Researcher: The target is an anti-sigma factor antagonist from Dactylosporangium, or possibly one domain of it. The site is mostly helical, with both hydrophobic and polar side chains.

Target: MQGRIGGGTVIVVRGDLDYGAAARFRACVERALQPPPGTLYLDLRLVTFVDSSGIGALVAAHGLSERAGSRLVLENPSGALVRTLRTAGLVTLFNLPPA

Starting minibinder: MSESEKRESLKREIKELQKYENLSKDIKMAIEIFIYVLAEFDTDKELDFLAEMIEKQKKIIKKELSQ

Computed backbone of the complex, before any changes:
Amino acid sequence: MQGRIGGGTVIVVRGDLDYGAAARFRACVERALQPPPGTLYLDLRLVTFVDSSGIGALVAAHGLSERAGSRLVLENPSGALVRTLRTAGLVTLFNLPPA
Amino acid sequence: MSESEKRESLKREIKELQKYENLSKDIKMAIEIFIYVLAEFDTDKELDFLAEMIEKQKKIIKKELSQ
Repeated sequence: MQGRIGGGTVIVVRGDLDYGAAARFRACVERALQPPPGTLYLDLRLVTFVDSSGIGALVAAHGLSERAGSRLVLENPSGALVRTLRTAGLVTLFNLPPA
Repeated sequence: MSESEKRESLKREIKELQKYENLSKDIKMAIEIFIYVLAEFDTDKELDFLAEMIEKQKKIIKKELSQ
């Protein structure tokens, strides 16, 4: 895990982001927001699979970050994840490119 | 329309989308995601965003069924 120099916090997400992981992931985000950083980065390079509940957990993380005053940034999302977010209409929520 | 009425309207719309048969896996997953998004969204702005997501999906479904 690498932190960001200059005032960000990074969560490295590894493995499946699904129903079984969602609660642990949410708890990790909540801890990272105590205290809130300026930016919370979710590094998704090592994520192998995301289902609808995992997308829900990402939406929850966005809401938690906004309420805490932190900007949430998704890093290294897979092509499959980006396609899913685009099909669901969520690319603008996460400030991802439309392509 | 009150936020409570807007939330119930959106819930009904999602349920109606779930009744379509022969939708692609990607569209079915998008509809499931709307359920989770509705649970996380609370403000009027957020509910309007979900309404837009649903309307975009309706257009995709209409195109797929007419093709």

Modeller: The binder's second and third helices face a surface that includes the target's Ser52, Ile55, Val59, Thr87, Ala88 and Leu90. Every structure and every gain, loss or tie discussed here is computed, not measured.

Researcher: Does Y36S bring about stronger binding than the starting design?

Modeller: No, predicted binding is about the same. Binder Tyr36, on helix 2, lies against the target's Ser52, Ser53 and Gly56. Serine instead hydrogen-bonds to the Ser52 backbone, and binder Glu40 gains contact with Gly56, which may offset losing the ring. The starting design remains the incumbent.

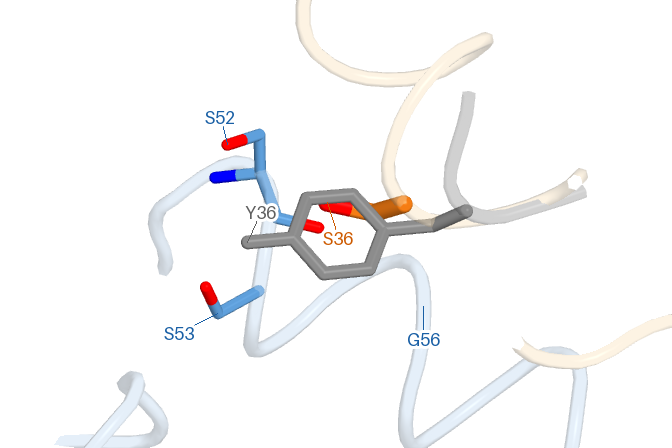
Y36S beside target Ser52, Ser53 and Gly56, with the old side chain gray, the new one orange and target residues blue. Dashes in these pictures mark polar contacts in a single prediction; the text goes by what most predictions agree on, which may be fewer bonds.

Researcher: How does M29Y+M53Y affect recognition of the target?

Modeller: Predicted recognition suffers badly. Binder Met29, on helix 2, touches the target's Asp51, Ser52 and Thr84, while binder Met53, on helix 3, meets Leu90. The variant cannot be placed reliably. Stiff rings may not fit where flexible methionines do, though either mutation could be responsible.

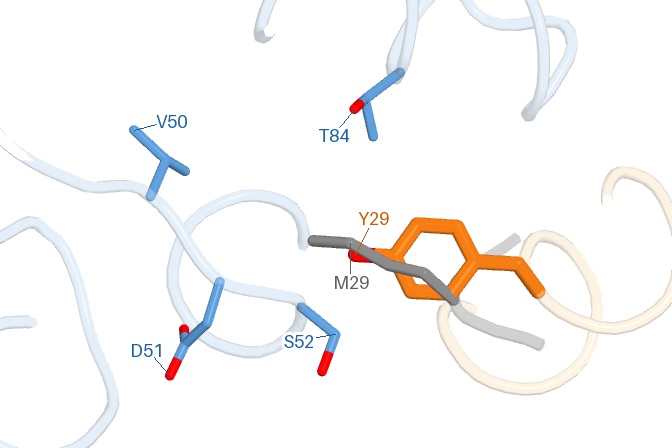
M29Y with target Val50, Asp51, Ser52 and Thr84.

Researcher: Does T43S weaken or strengthen the association?

Modeller: Neither, by prediction. This binder loop position makes no lasting target contact as threonine or serine, so losing a methyl group plausibly matters little.

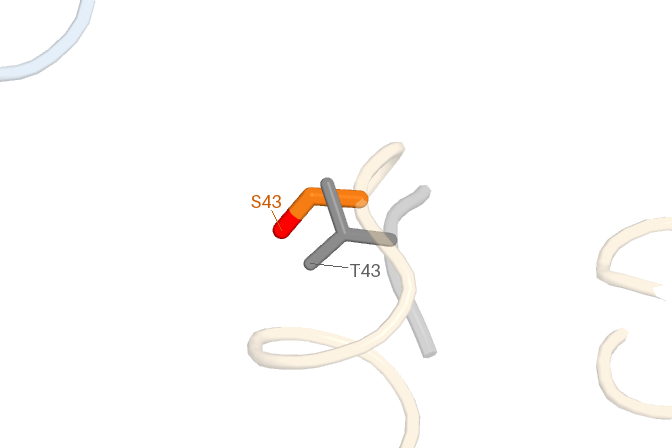
T43S, with no target residue close enough to draw.

Researcher: Would the binder bind better or worse after E32G+I33M?

Modeller: Much worse, the predictions say. On binder helix 2, Glu32 hydrogen-bonds to the target's Ser52, and Ile33 nestles against Ser52, Ile55 and Ala88. No dependable binding arrangement emerges for the variant. Glycine may loosen the helix, or methionine may fit less well than branched isoleucine.

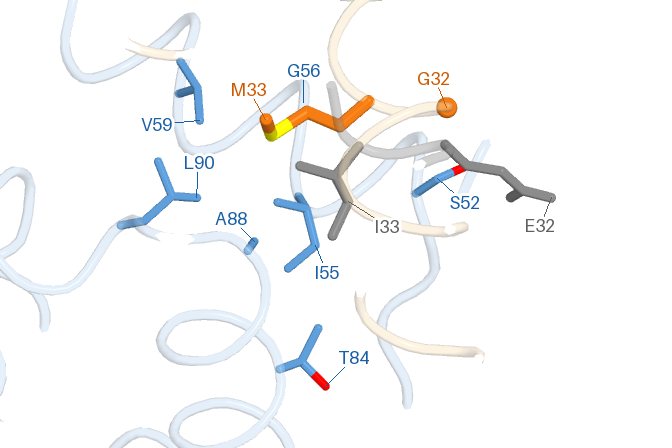
E32G+I33M near target Ser52, Ile55 and Ala88.

Researcher: Is V37L an improvement or a regression?

Modeller: A large predicted regression. Binder Val37, on helix 2, only grazes the target's Val59 and Leu90, yet leucine leaves the binder's placement uncertain. I infer that light contact here does not mean room for a longer side chain.

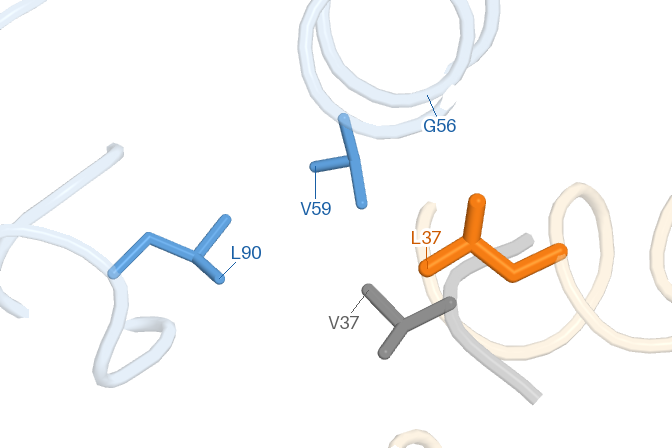
V37L with target Gly56, Val59 and Leu90.

Researcher: Does E32P give stronger binding than the incumbent?

Modeller: No, predicted binding weakens. Binder Glu32's hydrogen bond to target Ser52 gives way to a faint contact. Proline also lacks the backbone amide hydrogen that a helix uses, so it may disturb helix 2.

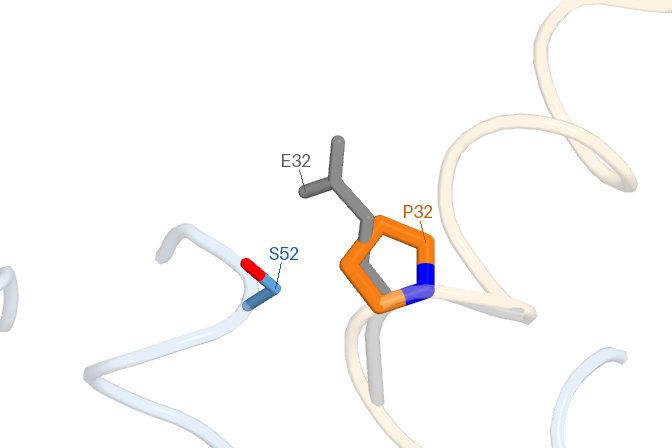
E32P beside target Ser52.

Researcher: What does F49I+M53V do to recognition?

Modeller: It suffers in the model. On binder helix 3, Phe49 rests against the target's Leu93, and isoleucine loses that contact. Valine at binder position 53 meets Gly89 instead of Leu90. Binder Val37 gains contact with target Val59, but binder Tyr36 loses Gly56. The shorter side chains probably cover the target's leucines less well.

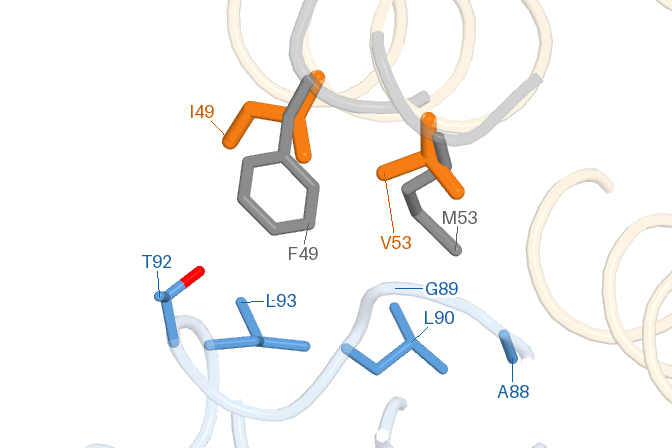
F49I+M53V near target Gly89, Leu90 and Leu93.

Researcher: Does Q57Y weaken or strengthen the association?

Modeller: It is predicted to weaken it sharply. Binder Gln57, on helix 3, hydrogen-bonds to the backbone of target Thr87. With tyrosine the modelled complex becomes unreliable, perhaps because the ring is too bulky so near that backbone.

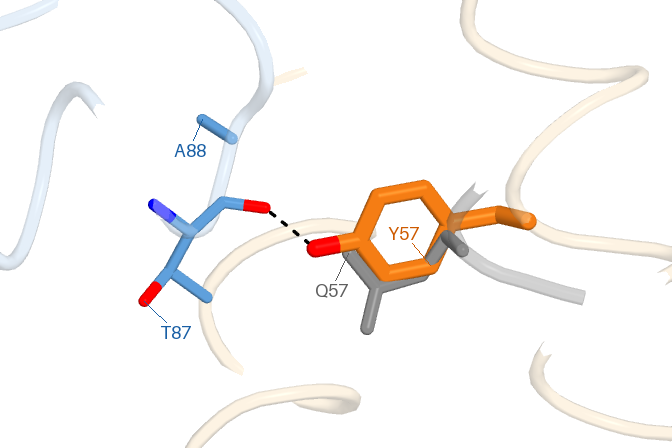
Q57Y with target Thr87 and Ala88.

Researcher: Would binding be better or worse after E32Y+Y36F?

Modeller: Worse, according to the model. Binder Tyr32 just brushes target Ser52, without glutamate's hydrogen bond. Binder Phe36 keeps Ser52 and Ser53 but loses Gly56. Together they offer less polar chemistry to the target's serines, which may be the cost.

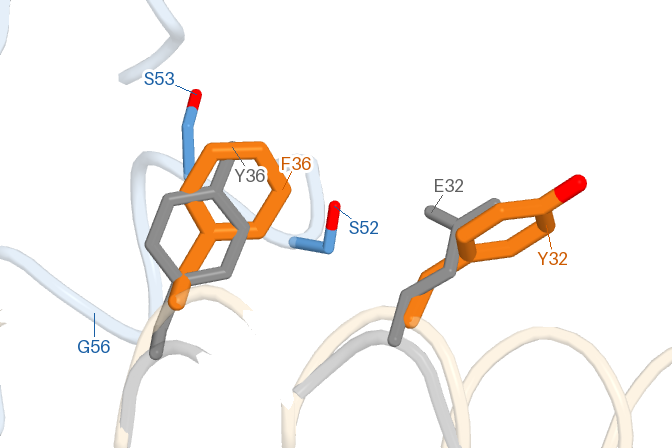
E32Y+Y36F with target Ser52, Ser53 and Gly56.

Researcher: Is M29N+I33A an improvement or a regression?

Modeller: A severe predicted regression, with no trustworthy placement of the binder. Both side chains shrink, probably removing the cover that binder Met29 gives target Asp51 and Thr84, and that binder Ile33 gives Ile55 and Ala88. Their separate effects are unknown.

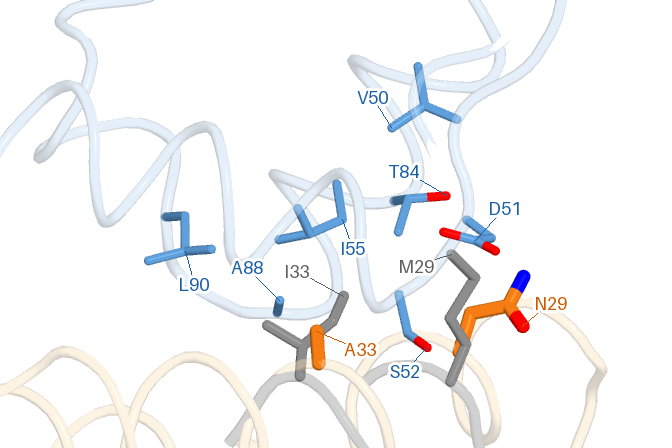
M29N+I33A near target Asp51, Ser52, Ile55, Thr84 and Ala88.

Researcher: Does Q57L bring about stronger binding?

Modeller: Yes, stronger binding is predicted, and this becomes the incumbent. Binder Leu57 gives up glutamine's hydrogen bond and only skims target Thr87, while binder Val37 settles against Val59. That bond is evidently dispensable. Leucine, which favors helices and is smaller than tyrosine, may let the binder seat better, though its own contact explains little.

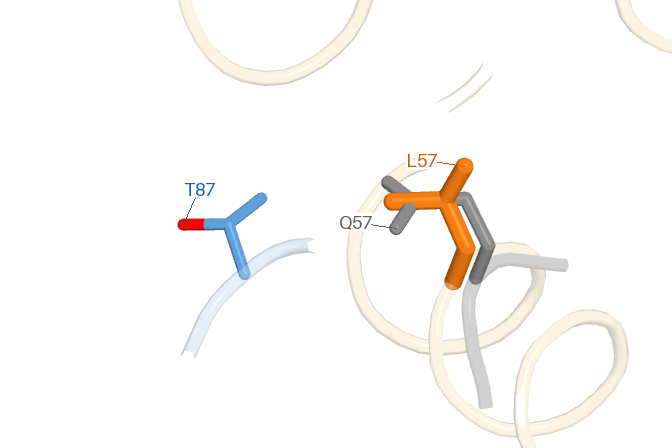
Q57L beside target Thr87.

Researcher: How does M53F+I60V affect recognition?

Modeller: Predicted recognition falls steeply. In the incumbent, binder Met53 lies over target Gly89 and Leu90, and binder Ile60, further along helix 3, lightly touches Thr87. The variant finds no convincing position. As with the earlier tyrosine, a ring at 53 may crowd the site, but neither ring appears without a second mutation.

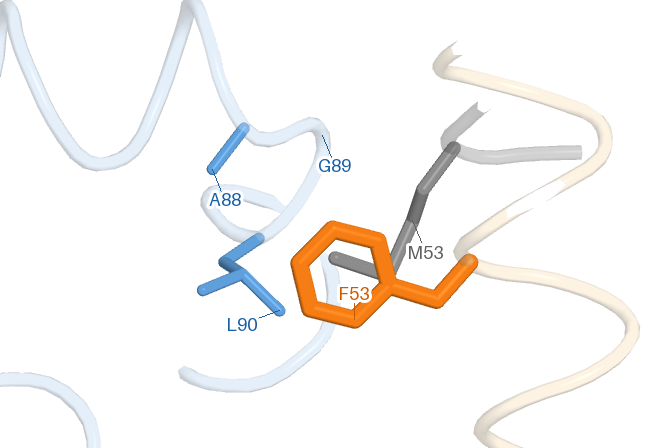
M53F with target Ala88, Gly89 and Leu90.

Researcher: Does A30S+E32S weaken or strengthen the association?

Modeller: Neither, as modelled, so the incumbent stays. On binder helix 2, Ala30 contacts target Thr87 and Ala88, and serine keeps only Ala88. Binder Ser32 makes slight contact with target Ser52 and loses the hydrogen bond. That bond therefore seems optional, and its loss alone is unlikely to explain the earlier setbacks at 32.

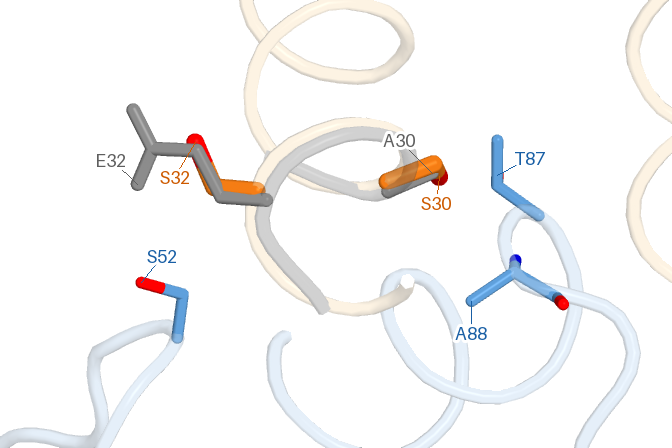
A30S+E32S with target Ser52, Thr87 and Ala88.

Researcher: Would binding be better or worse after E32I+M53P?

Modeller: Far worse, by prediction, with the binding arrangement unresolved. Isoleucine cannot make binder Glu32's hydrogen bond to target Ser52. Proline removes the methionine covering target Gly89 and Leu90 and may kink helix 3. I suspect the proline, but the pair cannot establish that.

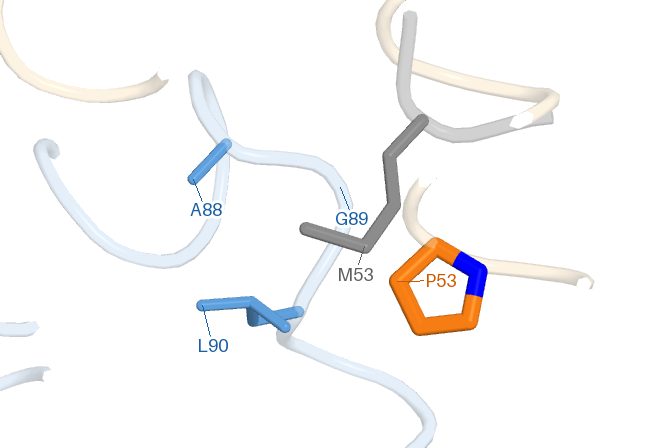
M53P near target Ala88, Gly89 and Leu90.

Researcher: Is Y36E+K56Q an improvement or a regression?

Modeller: A predicted improvement, and both mutations join the incumbent. Binder Glu36 keeps target Ser52 and Ser53 but loses Gly56. On binder helix 3, Lys56 has no steady contact, whereas glutamine grazes target Gly89. Binder Ile60 closes on Thr87, while binder Val37 loses its packing against Val59. A carboxylate plausibly suits the serine hydroxyls, but either mutation could supply the gain.

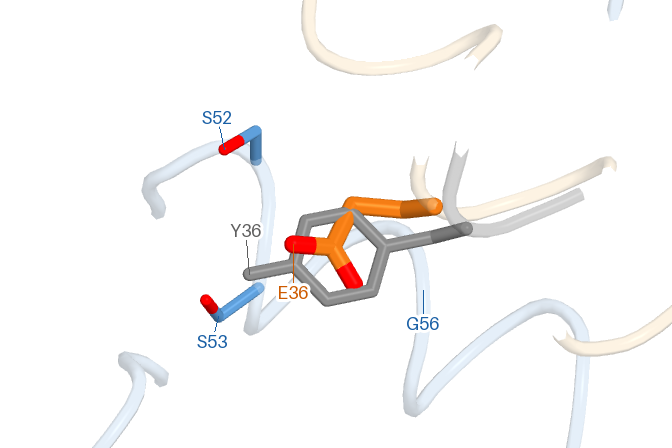
Y36E with target Ser52, Ser53 and Gly56.

Researcher: Does I33F give stronger binding than the incumbent?

Modeller: No, predicted binding weakens greatly, and the binder's position becomes doubtful. Binder Ile33 fits among target Ser52, Ile55 and Ala88, where phenylalanine is probably too large. With the methionine and alanine variants also faring badly, albeit in pairs, this space seems to demand a particular shape.

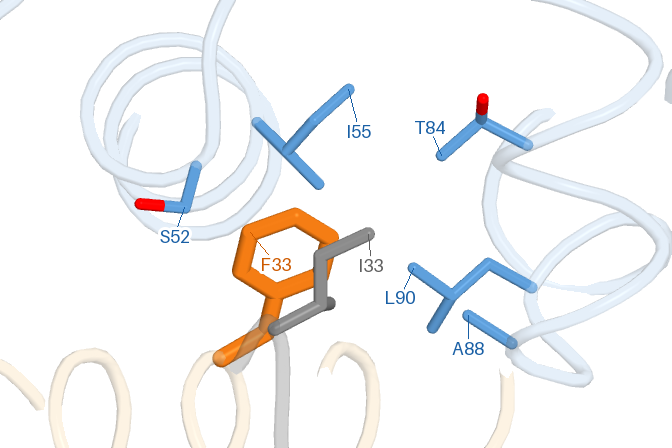
I33F near target Ser52, Ile55, Ala88 and Leu90.

Researcher: What is the effect of F34D+E36L on recognition?

Modeller: It suffers heavily in the prediction. Binder Phe34, on helix 2, leans against target Ala88, which aspartate hardly reaches. Binder Leu36 keeps Ser52 but loses Ser53. The design declines even though binder Val37 regains Val59 and binder Gln56 hydrogen-bonds to the backbone of target Arg86. A charge beside Ala88, or a hydrophobic group beside the serines, may outweigh those gains.

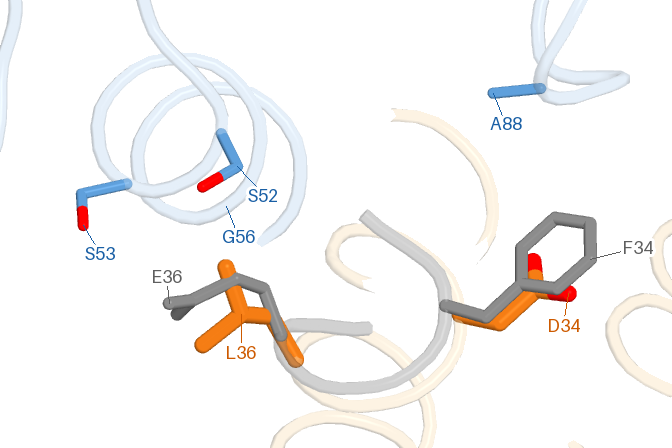
F34D+E36L with target Ser52, Ser53, Gly56 and Ala88.

Researcher: Does F34Q+I60L weaken or strengthen the association?

Modeller: It is predicted to strengthen it, and both mutations are kept. Binder Gln34 replaces the ring's contact with a hydrogen bond to the backbone of target Ala88, and binder Leu60 maintains contact with Thr87. Binder Val37 gains Leu90 and binder Glu40 gains Val59, while binder Met29 loses Ser52. Glutamine is longer than aspartate, neutral and able to donate a hydrogen bond, which may suit this spot, but the credit belongs to the pair.

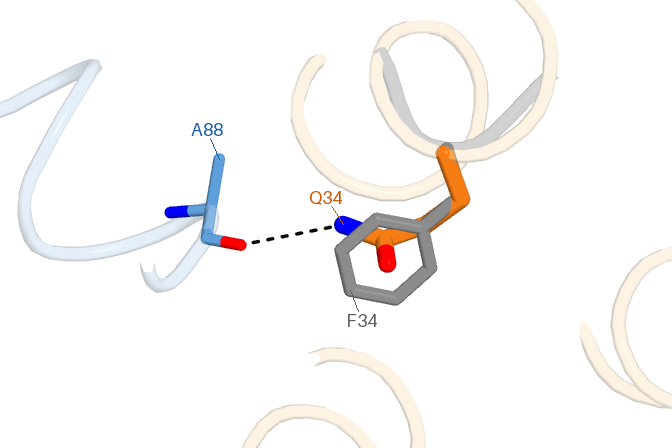
F34Q beside target Ala88.

Researcher: Which design is best overall?

Modeller: This latest incumbent, F34Q+Y36E+K56Q+Q57L+I60L. It is predicted to bind far better than the start, with a confidently modelled interface.

Final sequence: MSESEKRESLKREIKELQKYENLSKDIKMAIEIQIEVLAEFDTDKELDFLAEMIEQLKKLIKKELSQ

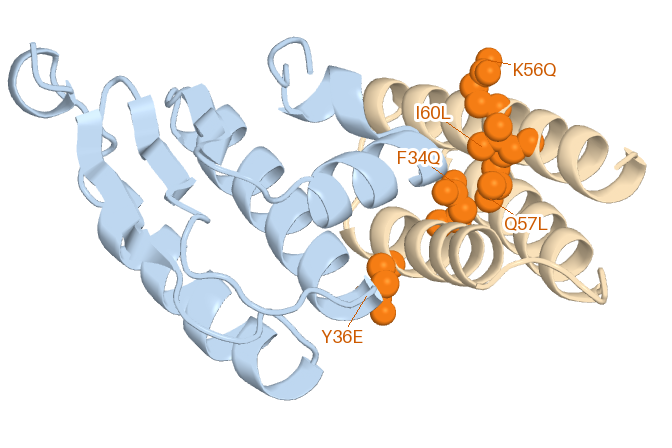
The final complex, with the target pale blue, the binder pale orange and side chains that differ from the start as orange spheres.

Researcher: So what does this target want from a binder?

Modeller: The predictions favor closely fitted hydrophobic side chains at the center. On binder helix 2, that means Ile33 against target Ile55 and Ala88, Val37 against Leu90, Met29 against Asp51 and Thr84, and a small residue at 30 near Ala88. On helix 3 they favor Phe49 against target Leu93, Met53 over Gly89 and Leu90, and leucines at 57 and 60 near Thr87.

Around these, they favor polar partners, with binder Gln34 reaching the target's Ala88 backbone and binder Glu36 beside Ser52, though each arrives with another mutation. Binder Glu40's salt bridge to target Arg26 and binder Phe41's contact with Val59 are present in the final design but untested, as is binder Glu46's potentially repulsive proximity to target Glu66.

They disfavor extra bulk at binder positions 33 and 37, tyrosine at 57, and proline in the contacting helices. On paired evidence only, they also argue against rings at 29 or 53, shrinking 29, 33, 49 or 53, and aspartate at 34 with leucine at 36. Fit appears to matter more than keeping every hydrogen bond.